# Side-chain choices in a minibinder for barrier-to-autointegration factor-like protein

The target, mammalian barrier-to-autointegration factor-like protein: MAHRKDTGSLTPKTPMKSEVLTSGLTCNLQECQEVPWVMEEMESTSEKQSTFESQPMGEKDITEVDGITTTLGEHLVAKGFDKAYILLGQFLLLHKNERTFQDWIMTKCGASPDEAQQSCRCLKNWCHSFL

The starting design, a helical minibinder of 90 residues: NMAEELFREGIRILQILSALSLERIHELRGEIRALIRRLRRIAREVERLGGPENEERADNLSRIADELERFLVRALRRYERRQRRRGRGQ

The two are predicted to dock like this:
């Protein structure tokens, strides 16, 4: 029986809630988090710049992103950016444009120029390695 | 806000997928395509509500759907190249 017409694993066409996330994708993602290729990427990245940009993002807090000080992190959390991946979302929304992202984080979140540059570089390098 | 929650979920899934092997992404390709279609459908529904806030929400959902699709296309292309080198070399 080579044709794997999945039955129960085809997610039902239920409402647009996150049911698809919890049934098939979530289980597989959990299982694959131990995949060794992440270790190879870490080895090649060098530790000099940042350990964040060499690791899967996971559920890391916002302060684990390079350049995000405690003060900036508090401002970001107040705006709903409590997880690093949410800040990644904002970077993606801004088309991965470095100038636009830096301007946004300085003017809307109060980042210093140094914080803006470091966080942008961190996210850009992460995207290069993992996306 | 449902649209914002869905956008956050889409980003969460994208970064999780980025840590998976090409084989796992290939296995999940149907589920990923279904998510992309769902994001785009909801973006259209949100856009129909009108107004600048809903236009922005719809654009955000469309953008994450595009990022997921771009990621999937690249991953599947890499998967196929890897399989050709392995399988055709016997």
């Amino acid at each position: 029986m080579a044709h794997r017409k999945d039955t129960g694993s085809l997610t039902p066409k239920t409402p647009m809630k996150s049911e698809v996330l919890t049934s098939g994708l979530t289980c597989n993602l959990q299982e694959c988090q131990e995949v060794p290729w992440v270790m190879e990427e870490m080895e090649s990245t060098s530790e000099k710049q940042s350990t964040f940009e060499s690791q899967p993002m996971g559920e890391k807090d916002i302060t684990e992103v390079d350049g995000i000080t405690t003060t900036l992190g508090e401002h970001l959390v107040a705006k709903g950016f409590d997880k690093a991946y949410i800040l990644l979302g904002q970077f993606l929304l801004l088309h991965k444009n470095e100038r636009t992202f830096q301007d946004w984080i300085m003017t809307k979140c109060g980042a210093s120029p140094d914080e803006a540059q470091q966080s942008c570089r961190c996210l850009k390098n992460w995207c290069h390695s993992f996306l | 806000n449902m649209a914002e929650e869905l956008f956050r979920e889409g980003i969460r899934i994208l970064q999780i997928l980025s840590a998976l092997s090409l084989e796992r992404i290939h296995e999940l390709r149907g589920e990923i395509r279904a998510l992309i279609r769902r994001l785009r459908r909801i973006a259209r529904e949100v856009e129909r509500l009108g107004g600048p806030e809903n236009e922005e929400r719809a654009d955000n959902l469309s953008r994450i759907a595009d990022e997921l699709e771009r990621f999937l296309v690249r991953a599947l292309r890499r998967y196929e190249r890897r399989q050709r080198r392995r399988g055709r070399g016997q």

The site on the target includes a helix running through Tyr85, Leu88, Gly89, Leu92 and Leu93, followed by a loop bearing His95 and Lys96. Nearby lie the loop from Pro56 to Glu59 and the chain's last residues, Phe130 and Leu131. The binder meets this surface with helices 1 and 3.

All structures here, and all verdicts on whether a change strengthens, weakens or maintains binding, are computed rather than measured. Each step is made from, and compared with, the parent sequence, meaning the best design so far.

## Helix 3 and the target's leucines

Step 1, F71N, replaces a binder phenylalanine that rests against target Leu131. The change is expected to reduce affinity greatly, and no reliable binding arrangement emerges. A small, polar asparagine probably cannot cover the leucine as the aromatic ring does.

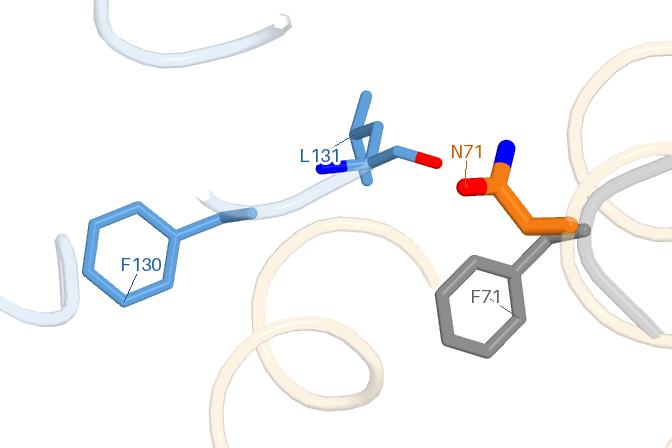
F71N near target Phe130 and Leu131, with the old side chain in gray, the new one in orange and target residues in blue. Each close-up shows one of several predicted models, with close polar atoms joined by dashes; the description keeps to bonds found in a majority of the models.

Step 2 is R63Q. Binder Arg63 lies against target Leu93 and His95 and forms a hydrogen bond with the histidine. Glutamine is expected to enhance affinity, and this variant becomes the parent sequence. Gln63 retains only the Leu93 contact, so the hydrogen bond appears dispensable. A shorter, uncharged side chain may sit more comfortably beside the leucine and near the target's positive Lys96.

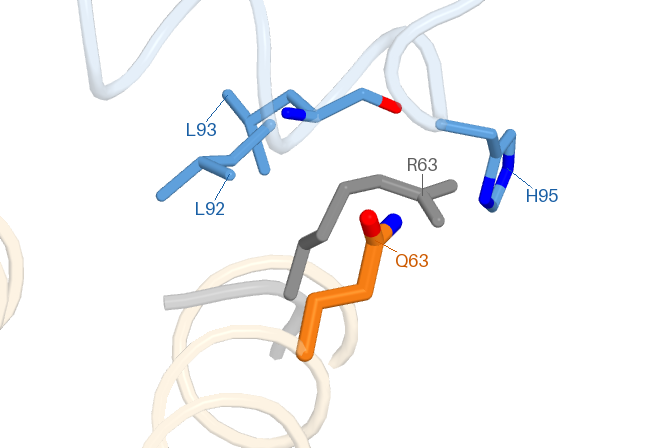
R63Q with target Leu92, Leu93 and His95.

## Helix 1 and the adjoining loop

In step 3, A19Y enlarges a binder alanine that touches target Pro56. It is expected to reduce affinity. Tyr19 still reaches the proline, but the binder shifts, and its Ile13, Ile16 and Leu17 lose contact with target Leu25, Gln33 and Leu29, respectively. The ring seems to fit only at the expense of packing elsewhere.

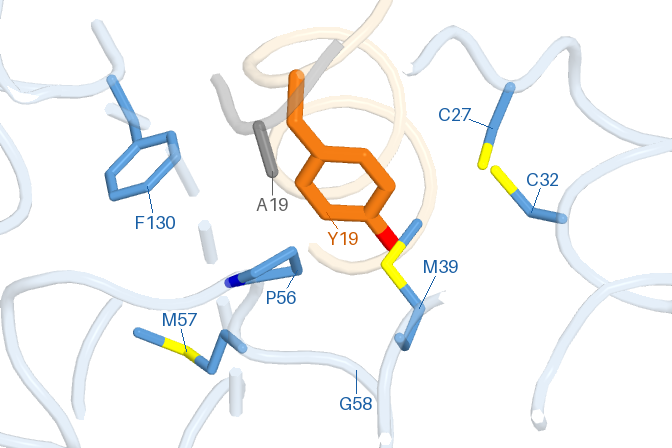
A19Y among target residues including Pro56, Met57, Gly58 and Phe130.

Step 4, R8E, reverses the charge of a binder arginine that only grazes target Gly80, Tyr85 and Ile86 in the parent sequence. The reversal is expected to reduce affinity sharply, and the binder's placement becomes uncertain. Such light contacts explain little, although in the starting design Arg8 donates a hydrogen bond to the Gly80 backbone, which glutamate could not do.

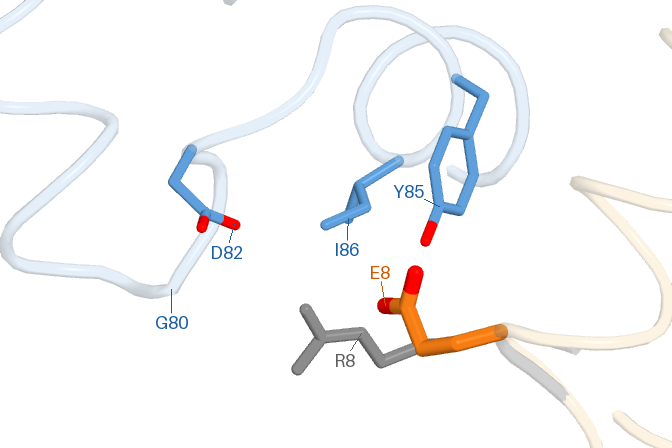
R8E beside target Gly80, Asp82, Tyr85 and Ile86.

Step 5 introduces E9P, where binder Glu9 brushes target Thr22 and Thr26. This is expected to reduce affinity greatly, with no well-defined complex predicted. Proline lacks the backbone amide hydrogen that a helix uses for bonding, so it may distort helix 1.

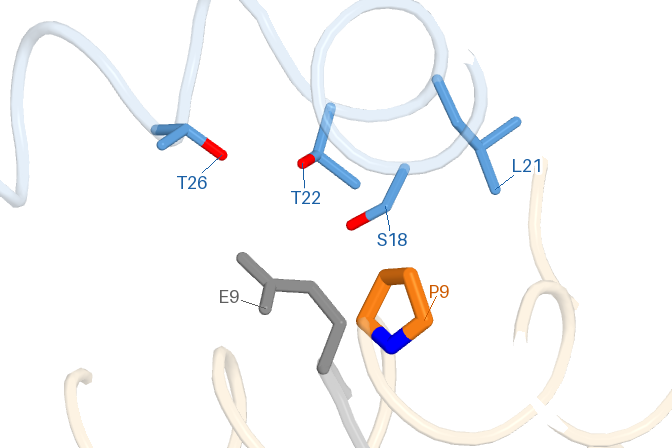
E9P near target Ser18, Leu21, Thr22 and Thr26.

Step 6, A19G, removes the methyl group with which binder Ala19 meets target Pro56. The change is expected to reduce affinity markedly. Gly19 makes no lasting contact, and the binder moves, giving up contacts with target Leu29 and Gln33. Together with step 3, this suggests that alanine offers a useful balance: it is less bulky than tyrosine, yet packs and supports a helix better than glycine.

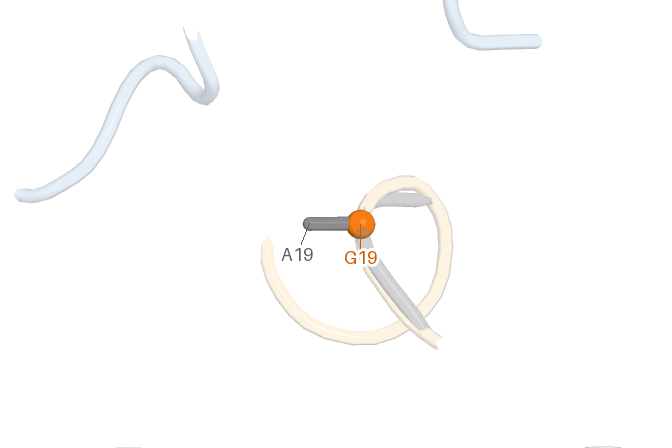
A close view of A19G in the binder.

Step 7 combines S21N+E31F. Binder Ser21, in the loop, has no consistent partner, while Glu31 on helix 2 leans on target Leu25. The pair is expected to reduce affinity. Neither new residue holds a contact, and the shifted binder loses packing with target Leu25, Leu29 and Gln33 as its Arg74 approaches the like-charged target Lys96. Both effects could contribute, and the two changes cannot be judged separately.

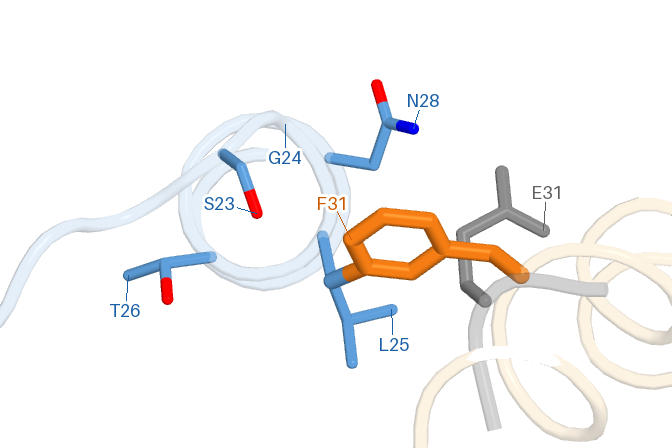
E31F with target residues including Gly24, Leu25 and Thr26.

In step 8, S18L alters a binder serine that sits against target Phe130. Leucine is expected to reduce affinity greatly, and the binder cannot be placed with confidence. Although leucine often pairs well with an aromatic ring, there may be room here only for a small side chain.

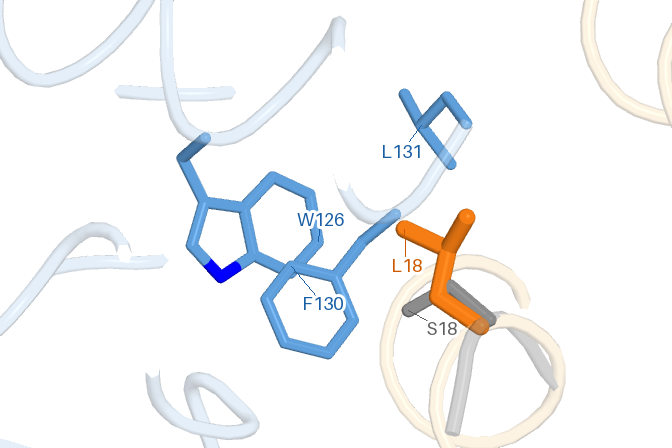
S18L beside target Trp126, Phe130 and Leu131.

Step 9 makes L20H in the binder's loop, where Leu20 contacts target Cys32. It is expected to reduce affinity severely, leaving no dependable model of the complex. The more polar histidine may be a poor substitute in hydrophobic packing, whether against the target or within the binder.

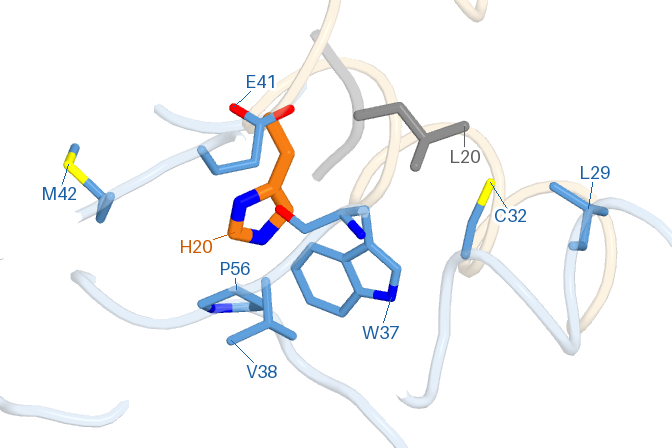
L20H among target residues including Leu29, Cys32, Trp37 and Pro56.

Step 10 is Q15W. Binder Gln15 fits against target Gly58 and Tyr85 and hydrogen-bonds to the Gly58 backbone. Tryptophan is expected to reduce affinity greatly, and no clear binding mode results. A bond to the backbone demands a close, well-aligned approach, which the large, rigid indole probably cannot reproduce.

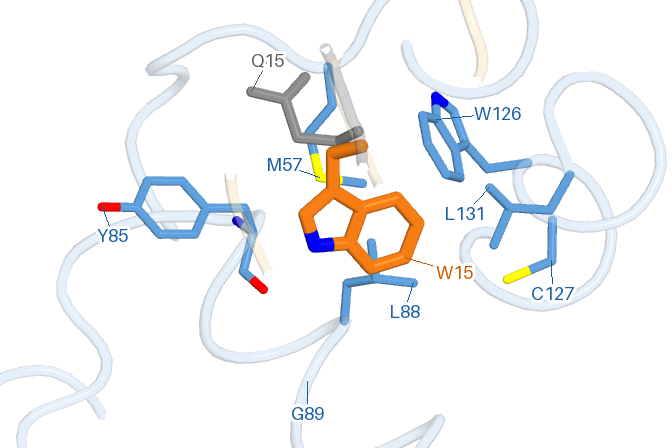
Q15W with target residues including Met57, Tyr85 and Trp126.

## The surface around target Gly89 and Leu93

Step 11, F7D, replaces the binder ring that covers target Gly89 and Leu93. The change is expected to reduce affinity sharply, and the binder finds no convincing position. Because glycine has no side chain, it leaves space on a helix for a ring to lie close. Aspartate would likely leave that space unfilled and put a charge against a nonpolar surface.

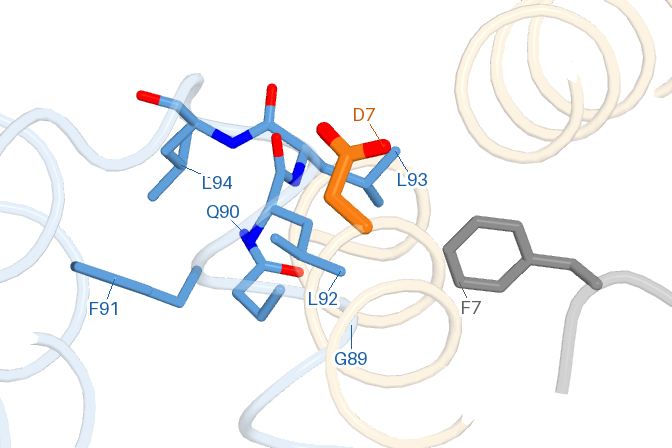
F7D beside the target segment from Gly89 to Leu94.

Step 12 pairs F7W+Q63Y. Binder Phe7 touches target Gly89 and Leu93, and binder Gln63 also meets Leu93. Together the changes are expected to reduce affinity. Trp7 keeps the same partners, whereas Tyr63 leaves Leu93 for target Leu92, His95 and Lys96. The binder shifts, gaining contacts with target Trp37 but losing others, including that of its Glu67 with Leu92. Added bulk may be responsible, though neither change is isolated.

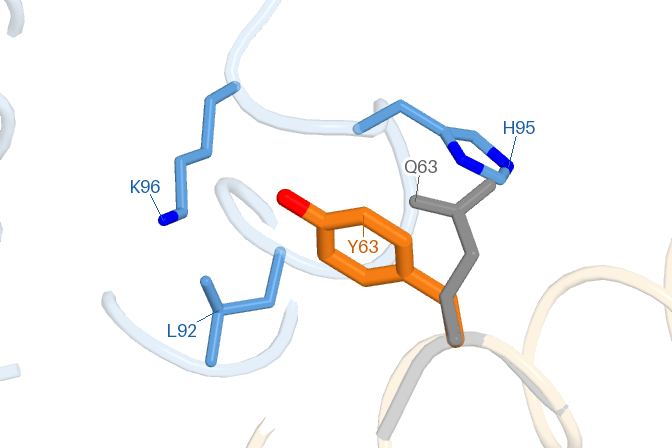
Q63Y with target Leu92, His95 and Lys96.

Step 13, F7N+E9T, again replaces the ring over target Gly89 and Leu93, along with the binder glutamate that skims target Thr22 and Thr26. This combination is expected to reduce affinity greatly, and the complex is poorly defined. Loss of the ring would agree with step 11, but Thr9, a weaker helix former than glutamate, may also play a part.

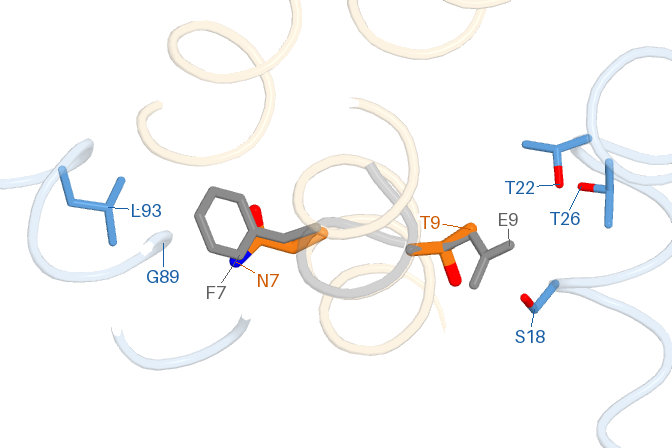
F7N+E9T with target Ser18, Thr22, Thr26, Gly89 and Leu93.

Step 14 makes Q63I, at the binder glutamine beside target Leu93. Isoleucine is expected to enhance affinity greatly and is carried into the parent sequence. Ile63 contacts both Leu93 and His95. As the binder resettles, its Arg8 gains a hydrogen bond to the target's Gly80 backbone, while its Ile13 and Ile16 give up contacts around target Leu25 and Leu29. The progression from arginine through glutamine to isoleucine suggests that this position favors compact, nonpolar packing.

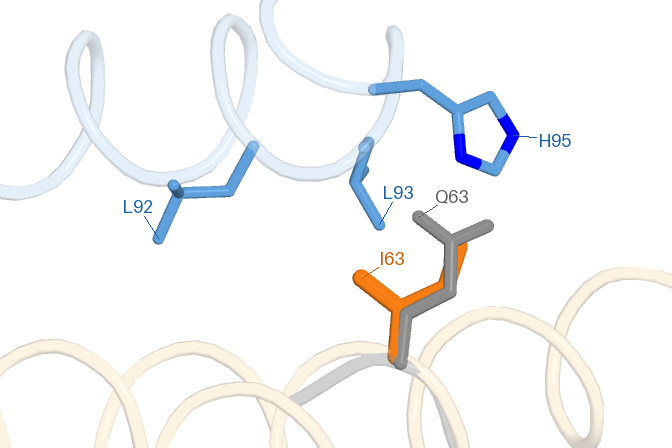
Q63I with target Leu92, Leu93 and His95.

In step 15, I11K changes a binder isoleucine nestled among target Tyr85, Leu88 and Gly89. Lysine is expected to reduce affinity severely, and no trustworthy bound arrangement is found. The likely cost is that of removing a charged group from water and burying it in a hydrophobic recess.

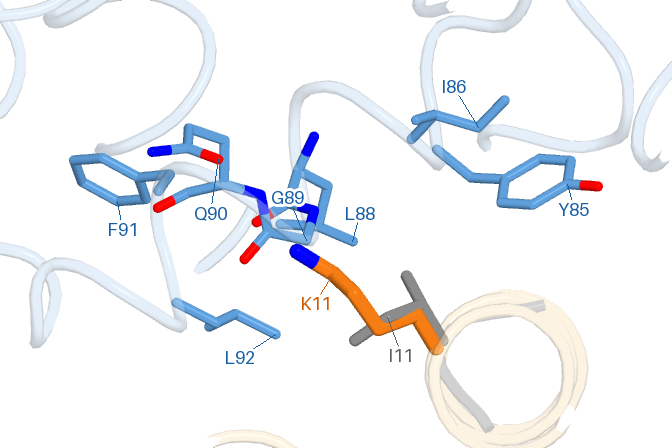
I11K among target residues including Tyr85, Leu88, Gly89 and Leu92.

Step 16, N60R, lengthens another binder side chain that meets target Leu93. It is expected to leave affinity about the same, so the parent sequence keeps asparagine. Arg60 maintains the contact despite a shift of the binder. The position may be exposed enough for arginine's charged tip to remain in water.

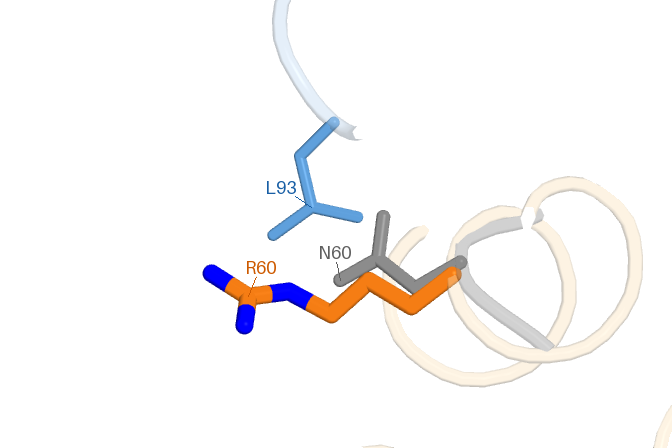
N60R beside target Leu93.

## The binder's amino-terminal region and helix 2

Step 17 is N1E, at a binder residue with no persistent target contact. The change is expected to reduce affinity greatly. Glu1 lightly touches target Thr14 and Met16, and the repositioned binder picks up contacts with target Leu10, Pro12 and Thr22 while losing the hydrogen bond from its Arg8 to Gly80. That loss may matter, but the contacts do not readily explain so large an effect.

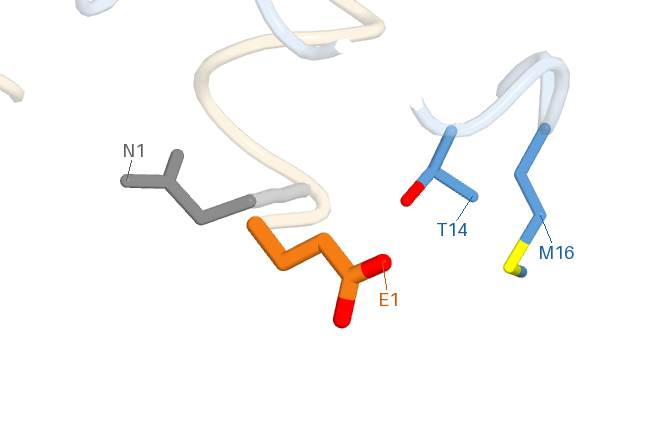
N1E near target Thr14 and Met16.

Step 18, L6Y, replaces a binder leucine lying against target Cys32. Tyrosine is expected to reduce affinity. Tyr6 meets target Leu21 instead, and the binder moves, gaining contacts with target Leu25 and Leu29 while its Ile11 parts from target Leu88. The added packing apparently fails to make up for a poorer fit at the main site.

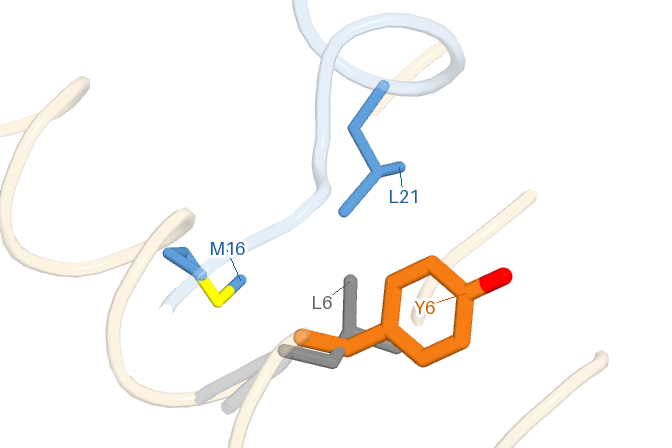
L6Y near target Met16 and Leu21.

Step 19 shortens two binder side chains with I11V+I42A. Ile11 sits among target Tyr85, Leu88 and Gly89, whereas Ile42 on helix 2 scarcely reaches target Asn28. The pair is expected to enhance affinity, and both changes are kept. Val11 retains the same partners, Ala42 has no stable contact, and the binder shifts. Smaller side chains may let it seat more closely, but the gain cannot be assigned to either change alone.

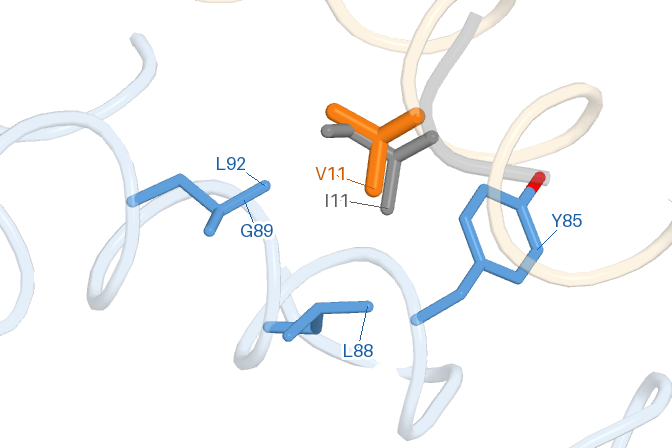
I11V with target Tyr85, Leu88, Gly89 and Leu92.

## The interface as a whole

The best design of the series: NMAEELFREGVRILQILSALSLERIHELRGEIRALIRRLRRAAREVERLGGPENEERADNLSIIADELERFLVRALRRYERRQRRRGRGQ

It differs from the start by I11V+I42A+R63I, which together are expected to enhance affinity greatly. Its interface is predicted with confidence, although binder Arg70 lies close to the like-charged target Lys96.

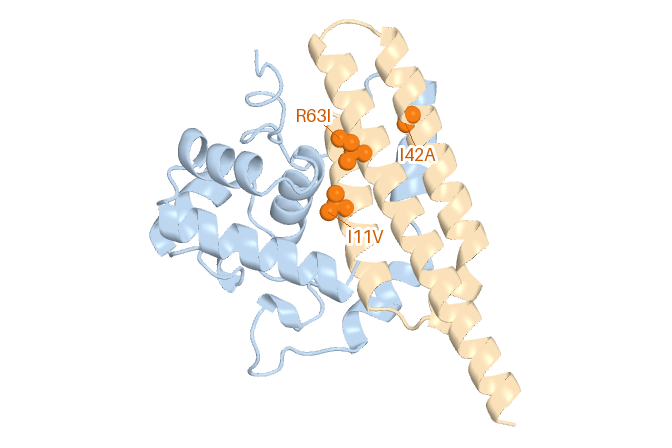
The whole final complex, with the target in pale blue, the binder in pale orange and the side chains changed by I11V+I42A+R63I as orange spheres.

The predictions favor a binder that covers the target's nonpolar surface with well-fitted hydrophobic side chains. These are phenylalanine at position 7 over Gly89 and Leu93, valine or isoleucine at 11 against Tyr85 and Leu88, isoleucine at 63 beside Leu93 and His95, and phenylalanine at 71 on Leu131. They also favor small residues, serine at 18 and alanine at 19, facing target Phe130 and Pro56.

Polar contacts surround this packing. Binder Arg8, Gln15 and Arg74 hydrogen-bond to the target backbone at Gly80, Gly58 and Leu131, respectively, while binder Arg12 and Glu67 form salt bridges with target Glu59 and Lys96. Of these binder positions, only 8 and 15 are varied here, and both favor the original residue.

The predictions disfavor charged or small polar residues at the hydrophobic positions, extra bulk at 15, 18 and 19, a negative charge at 1 or 8, and proline or glycine at the helix 1 positions tried. Contacts around target Leu25, Leu29 and Trp37 come and go without tracking predicted affinity, so the models favor attention to the fit around Gly89, Leu93 and Leu131.